User: The target is a metal-sensitive transcriptional regulator from the Patescibacteria group.

Target sequence: MKKTHKYQLLINRLNRAEGQVRALRESLEKDSIKDCKEFITQIKAARSALKHTSEQYVLMHIKKCQSLPAKKRDEQISEAIKVLASD

Starting antibody Fv, numbered sequentially along each chain: VH: EVQLVQSGAEVKKPGSSVKVSCKASGGTLNYYEVSWVRQAPGQGLEWMGGIFPADGDTNYAQKFQGRVTITADESTSTAYMELSSLRSEDTAVYYCARENSGSPESAFVLASWGQGTLVTVSS VL: NFMLTQPHSVSESPGKTVTISCTRSSGDIYLELVYWYQQRPGSAPTTVIYRNYKRPSGVPDRFSGSIDSSSNSASLTISGLKTEDEADYYCQSNDFSLDIYVFGGGTKLTVL

Predicted structure:
């Protein structure tokens, strides 16, 4: 029986994004790109998938913060949002 | 190794709704995309939509947008598909299927399928 | 959205080789991966090829997948054809940017 990871949902979403990035790399290796706009669209989609994973991580962090005293909770949530918003 | 068991066959009248369940045993649905795929008699497979039960994130095929609602209950590891405003052309076997993103190699593979649920729409 | 087009039916004799095509209507076939499913009458589909070329455990090596960029198509090839290979075969691919799955129309394989 395989142990369930604390972050199994995020791991699975990262695996999906990794799978897509691999497909994109292979398309370049095969010199098979016919439509450069579609390639760029799929690159952007992979980037968006990673961003969504970051957002889900922050949401999990916020949910964990709900049990903290109000001052600590507000500090932790503010820090997480600040990091998510920065480039 | 996960087994998906679906609810039993249903006979419905046009204009009504149907809700089919899909329960996991020997594993879980919660961290994986669960898709609903139908097959009309003598026809091919048609993807309807899917859900990630753990976060409730859903996506629907354009053809079914507005008529299909996919939900899940994490506590019972069960997904549901509800199709409304039924017509005779909705007569089909409805399958649930779980993808396997436990590794990058198996992502987007519909690896485990339920036994299918026949929904017959007749007057 | 895109469509995946398969021949409606193919037939071949035991011991021979058959190829089932799967043509993508828009977007480059290489930009998304292709998956193949076998469905016997009265049963749910099972995976025979994933990620264009790979076989799950238990699938004989006479099943193989390929991709052809020039025709924008994928193919499932079954060599050493056996009567138990008689089934419907579906290709599947995705549009990752839209988070959707698309099945081909299906191909009935008859083994004469």
């Amino acid at each position: 029986m395989k142990k369930t990871h604390k972050y199994q949902l995020l791991i699975n979403r990262l695996n999906r994004a990794e799978g897509q990035v691999r497909a994109l790399r292979e398309s370049l290796e095969k010199d098979s790109i016919k439509d450069c706009k579609e390639f760029i669209t799929q690159i952007k989609a992979a980037r968006s998938a990673l961003k969504h994973t970051s957002e889900q991580y922050v949401l999990m962090h916020i949910k964990k913060c709900q049990s903290l005293p109000a001052k600590k909770r507000d500090e932790q949530i503010s820090e997480a949002i600040k990091v998510l918003a920065s480039d | 190794e996960v087994q998906l068991v679906q609810s039993g066959a249903e006979v419905k009248k046009p204009g009504s709704s149907v809700k089919v369940s899909c329960k996991a045993s020997g594993g879980t649905l919660n961290y994986y995309e669960v898709s609903w795929v139908r097959q009309a008699p003598g026809q091919g497979l048609e993807w309807m939509g899917g859900i990630f039960p753990a976060d409730g994130d859903t996506n629907y095929a354009q053809k079914f947008q507005g008529r299909v609602t996919i939900t899940a209950d994490e506590s019972t590891s069960t997904a549901y598909m509800e199709l409304s405003s039924l017509r005779s052309e909705d007569t089909a076997v409805y399958y649930c299927a779980r993808e396997n993103s436990g590794s990058p190699e198996s992502a987007f593979v519909l690896a485990s399928w339920g036994q299918g649920t026949l929904v017959t729409v007749s007057s | 959205n895109f469509m995946l087009t398969q021949p409606h039916s193919v037939s071949e004799s035991p011991g021979k080789t058959v190829t089932i095509s799967c043509t993508r209507s828009s977007g480059d076939i290489y930009l998304e991966l292709v998956y193949w499913y076998q469905q016997r009458p009265g049963s749910a589909p099972t995976t025979v090829i994933y990620r264009n070329y790979k076989r799950p455990s238990g699938v004989p090596d006479r099943f193989s997948g390929s991709i052809d960029s020039s025709s924008n198509s994928a193919s499932l090839t079954i060599s050493g054809l056996k009567t138990e290979d008689e089934a419907d075969y579906y290709c599947q691919s995705n549009d990752f940017s839209l988070d959707i799955y698309v099945f081909g129309g299906g191909t009935k394989l008859t083994v004469l």

All structures and binding outcomes here are computed predictions, not measurements.

Is the heavy-chain A54K mutant a tighter or a looser binder than the start?

Expert: Neither; predicted affinity is about the same. Alanine and lysine both rest against target L9 from CDR-H2, so the extra length and charge find no new partner. The start remains the working design.

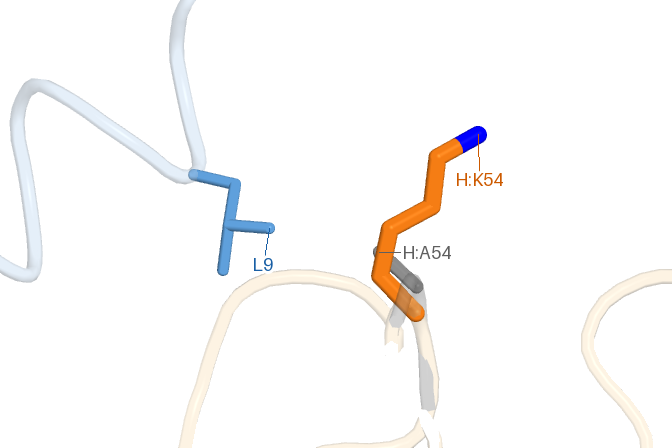
Heavy-chain A54K near target L9, with the old side chain gray, the new one orange and target residues blue. Only one of the repeated predictions is pictured each time, with dashes for its possible hydrogen bonds; the text goes by what most predictions agree on, which may be fewer bonds.

User: How does light-chain E32Q alter the interaction?

Expert: It is predicted to enhance it. This CDR-L1 residue switches its hydrogen bond from target Q20 to Q42, while light-chain D99 loses a salt bridge to target R16. Removing a negative charge near target E38 may explain the gain. E32Q joins the working design.

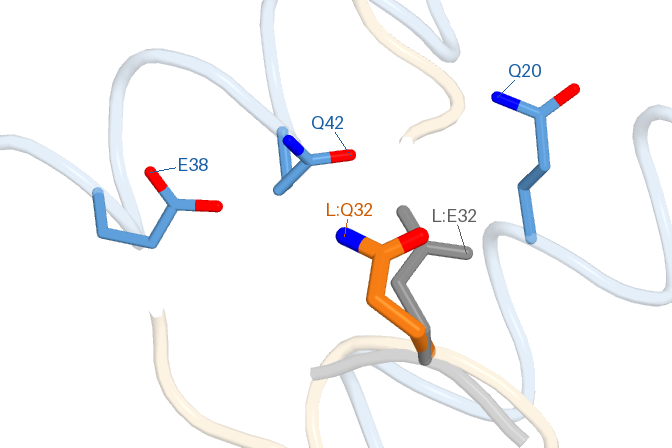
Light-chain E32Q with target Q20, E38 and Q42.

User: Does binding survive heavy-chain S103D intact?

Expert: Yes, predicted binding holds level. Either residue only grazes target N15 from CDR-H3, and serine stays.

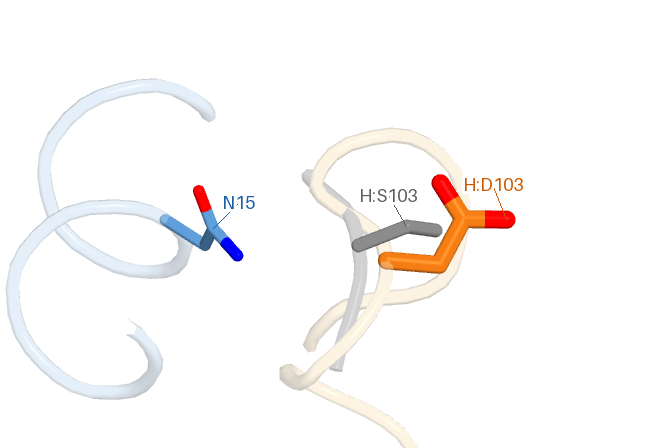
Heavy-chain S103D beside target N15.

User: Could light-chain D28Q weaken the interaction?

Expert: Unlikely; it is expected to stay similar. In CDR-L1, aspartate hydrogen-bonds to the backbone of target K34 and D35. Glutamine keeps the K34 bond, touches target I33 and bonds to E38 instead of D35. The exchange brings no evident benefit and is not kept.

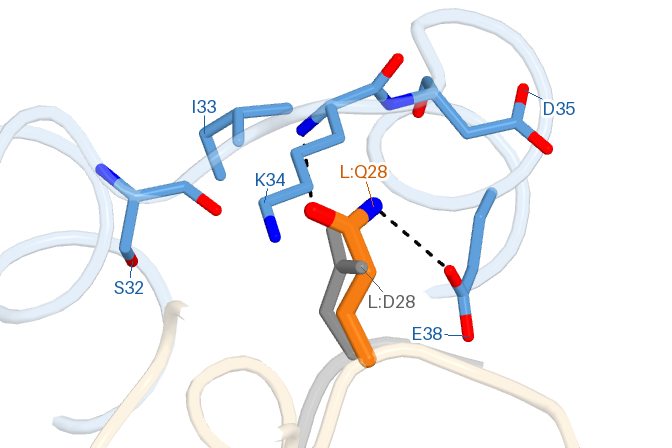
Light-chain D28Q with target S32 to D35 and E38.

User: Should I prioritize heavy-chain D57R + light-chain D28E + light-chain F96M?

Expert: No, predicted binding falls sharply, so the working design stands. The mutant cannot be placed reliably, leaving only the old contacts as clues. Heavy-chain D57 in CDR-H2 pairs with target R13, which arginine would plausibly repel. Light-chain D28 holds the target's K34 loop, and F96 in CDR-L3 lies against target Q20. No single mutation can be blamed.

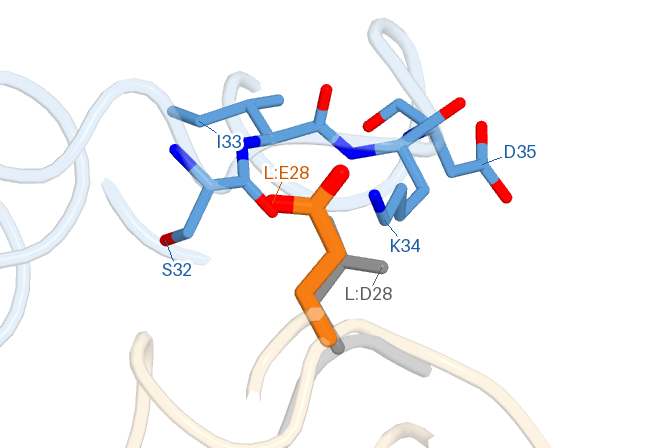
Light-chain D28E, laid onto the earlier design's pose, with target S32 to D35.

User: Does heavy-chain E33L make a tighter or a looser binder?

Expert: Tighter, by prediction, and it is carried forward. The CDR-H1 glutamate forms a salt bridge with target R16, which leucine hardly reaches. However, heavy-chain E99 now packs against R16, light-chain L31 meets target L24, and light-chain Q32 moves its hydrogen bond from target Q42 to E38. With E99 already pairing with R16, another acid here may cost more to bury than it returns.

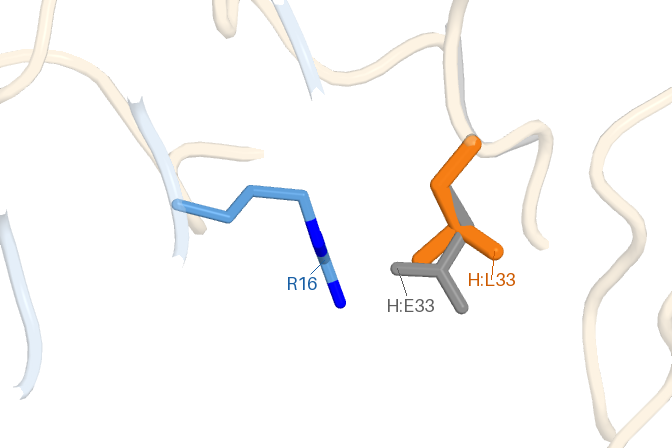
Heavy-chain E33L beside target R16.

User: What does light-chain D28M do to the interaction?

Expert: It leaves the modelled strength essentially unaltered. Methionine trades the hydrogen bond to the target's K34 backbone for packing against I33, D35 and E38, apparently an even swap. Aspartate stays.

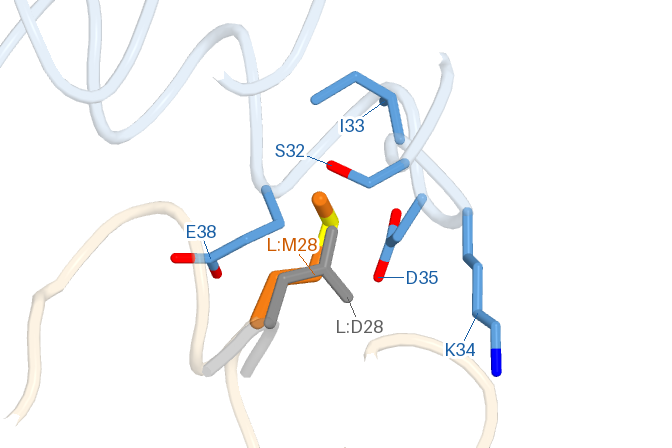
Light-chain D28M with target S32 to D35 and E38.

User: Does binding survive heavy-chain D55E + heavy-chain E99D + light-chain Y101W intact?

Expert: No, it is predicted to weaken, and the mutant is dropped. In CDR-H2, E55 keeps the salt bridge to target R13 but loses packing against target L9 and Q56. In CDR-H3, the shorter D99 loses its bridge to target R16, and in CDR-L3, tryptophan gives up tyrosine's hydrogen bond to that arginine. A poorer hold on R16 may contribute, although heavy-chain S101 gains a bond to it and the mutations cannot be separated.

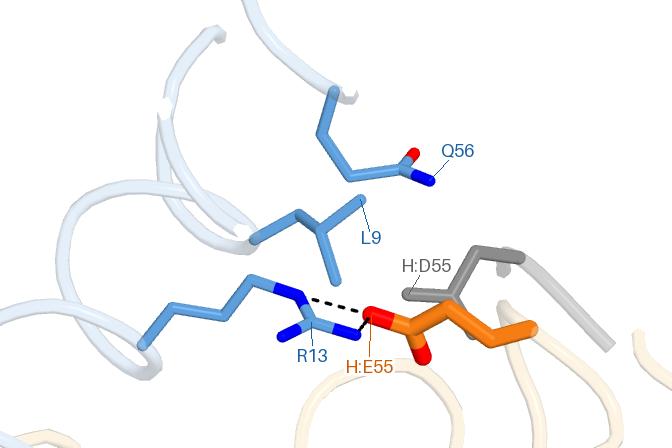
Heavy-chain D55E with target L9, R13 and Q56.

User: Could heavy-chain E99D + heavy-chain S103D + light-chain L33P weaken the interaction?

Expert: Unlikely; the prediction is stronger binding, and all three enter the working design. This time heavy-chain D99 keeps the salt bridge to target R16, while D103 still only brushes target N15. Proline, like leucine, sits against target A23 and might stiffen CDR-L1. Heavy-chain A107 gains contact with N15, but other contacts disappear, so the source of the improvement is unclear.

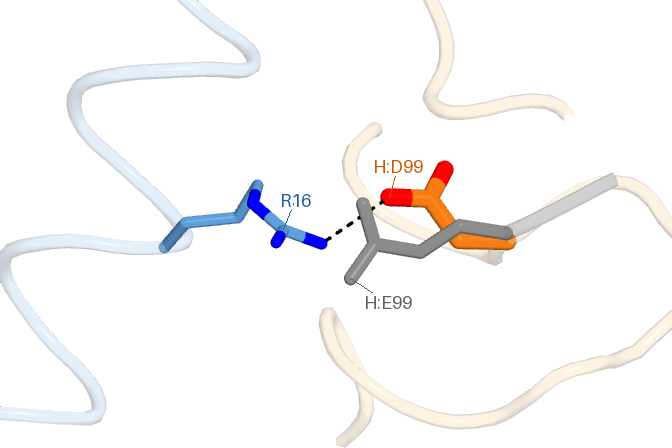
Heavy-chain E99D beside target R16.

User: Is heavy-chain L33Q worth prioritizing?

Expert: Not particularly; computed binding is unchanged, so leucine stays. Glutamine packs more closely against target R16, while light-chain Y101 loses its bond there. Since a polar residue does as well, leucine's earlier advantage probably comes from removing the charge.

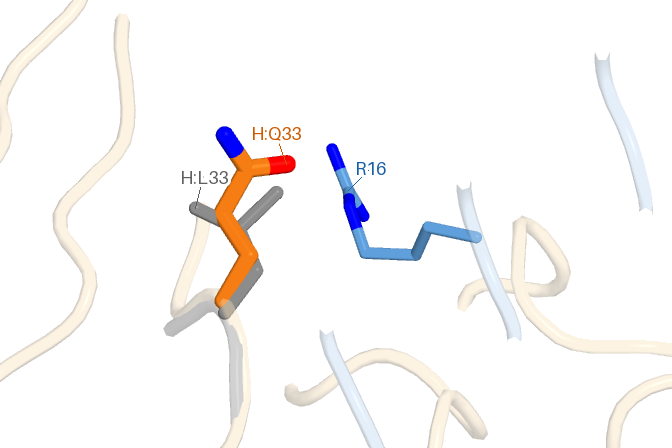
Heavy-chain L33Q beside target R16.

User: Is the light-chain R51L mutant tighter or looser?

Expert: Neither; predicted affinity matches the working design, which keeps arginine. Leucine in CDR-L2 still touches target R22 and removes a like charge beside it, but forfeits a salt bridge to target E26. Heavy-chain E105 also loses its bridge to R22. These effects may cancel.

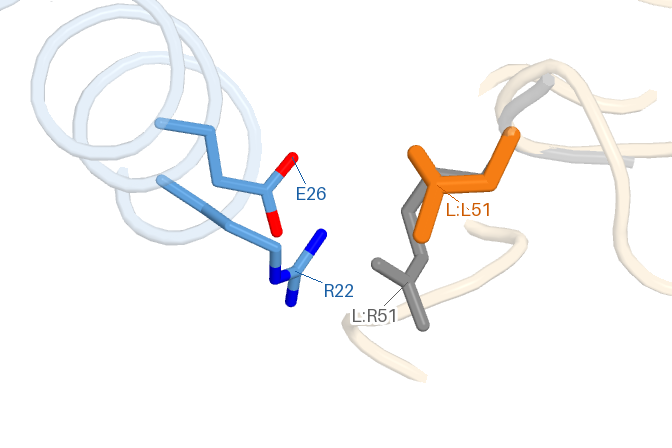
Light-chain R51L with target R22 and E26.

User: How does light-chain Y101E change the interaction?

Expert: Its predicted strength is much the same, and tyrosine stays. Glutamate finds no stable contact to replace the hydrogen bond to target R16, and light-chain D99 loses its bridge there. New hydrogen bonds from light-chain Y30 and D95 to target S27 and Q42, respectively, may compensate.

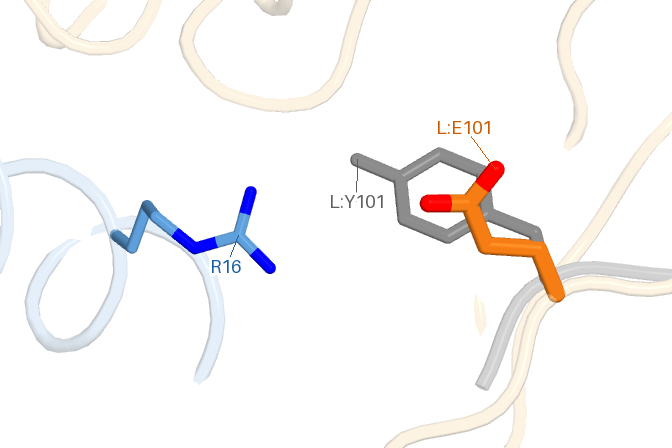
Light-chain Y101E with target R16.

User: Does binding withstand heavy-chain P104S + heavy-chain A107P + light-chain D28N?

Expert: Yes, it is modelled as intact but no better, so none is kept. In CDR-H3, S104 retains the backbone bond to target R22 but leaves target N15, while P107 covers N15 and R16 as alanine does. Light-chain N28 bonds to target S32 and E38 in place of K34.

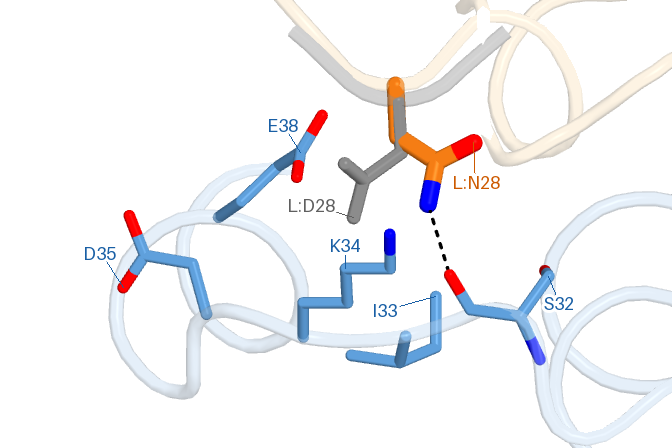
Light-chain D28N with target S32 to D35 and E38.

User: Might heavy-chain P104W + light-chain G27N + light-chain D28W weaken binding?

Expert: Probably not; it is expected to remain similar. Heavy-chain W104 spreads across target N15, E18 and R22, light-chain N27 makes fuller contact with target E38, and light-chain W28 covers target I33 to D35. Lost polar bonds to target R22 and K34 may offset the added packing. The working design stands.

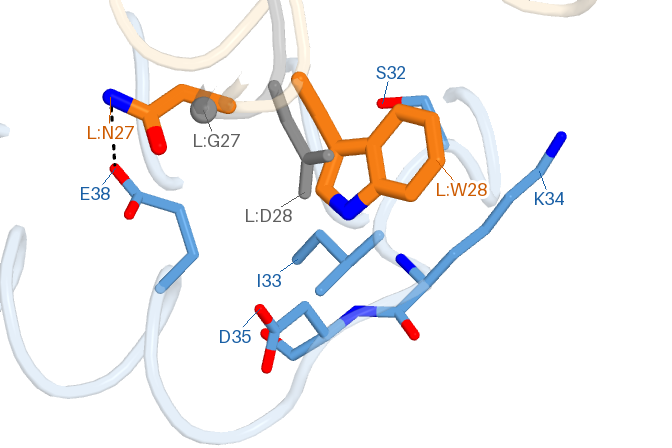
Light-chain G27N + D28W with target S32 to D35 and E38.

User: Should heavy-chain G102Q be a priority?

Expert: There is no particular reason, as predicted binding is unchanged. This CDR-H3 position bonds to target N15 through its backbone, which either residue can supply. Glycine stays.

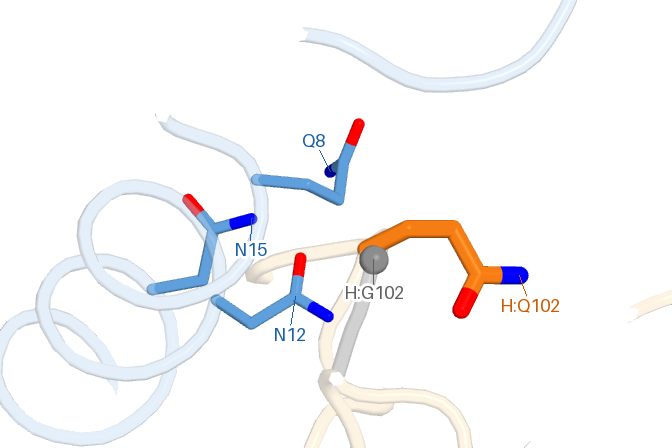
Heavy-chain G102Q with target Q8, N12 and N15.

User: Which design is best overall, and what does this target want?

Expert: The best carries heavy-chain E33L + E99D + S103D and light-chain E32Q + L33P, and is predicted to bind far better than the start.

Its sequence: VH: EVQLVQSGAEVKKPGSSVKVSCKASGGTLNYYLVSWVRQAPGQGLEWMGGIFPADGDTNYAQKFQGRVTITADESTSTAYMELSSLRSEDTAVYYCARDNSGDPESAFVLASWGQGTLVTVSS VL: NFMLTQPHSVSESPGKTVTISCTRSSGDIYLQPVYWYQQRPGSAPTTVIYRNYKRPSGVPDRFSGSIDSSSNSASLTISGLKTEDEADYYCQSNDFSLDIYVFGGGTKLTVL

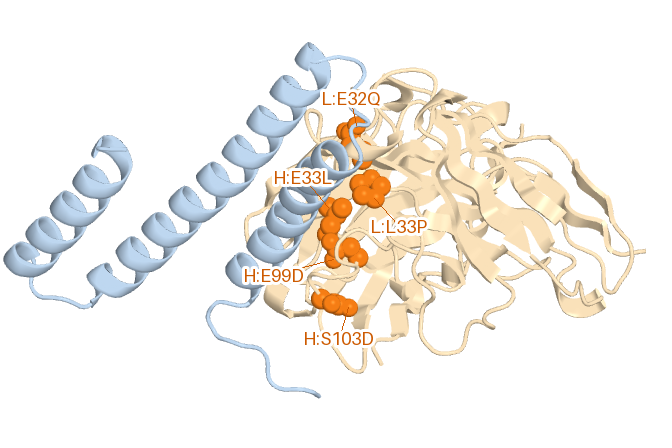
The final complex, with the target pale blue, the binder pale orange and side chains that differ from the start as orange spheres.

The predictions favor acids facing the target's helical arginines: heavy-chain D55 and D57 at R13, D99 of both chains at R16, and heavy-chain E105 at R22. Aromatic heavy-chain Y31, F52 and F108 pack along the same stretch, while hydrophobic light-chain L31 sits against target L24, I33 and F39.

They also favor uncharged side chains over glutamate at heavy-chain 33 and light-chain 32. Light-chain 28 tolerates varied residues, but extra bulk there earns no predicted gain. Combinations that put a positive charge opposite target R13 or strip several partners from R16 are best avoided, though the individual mutations behind those losses are not isolated.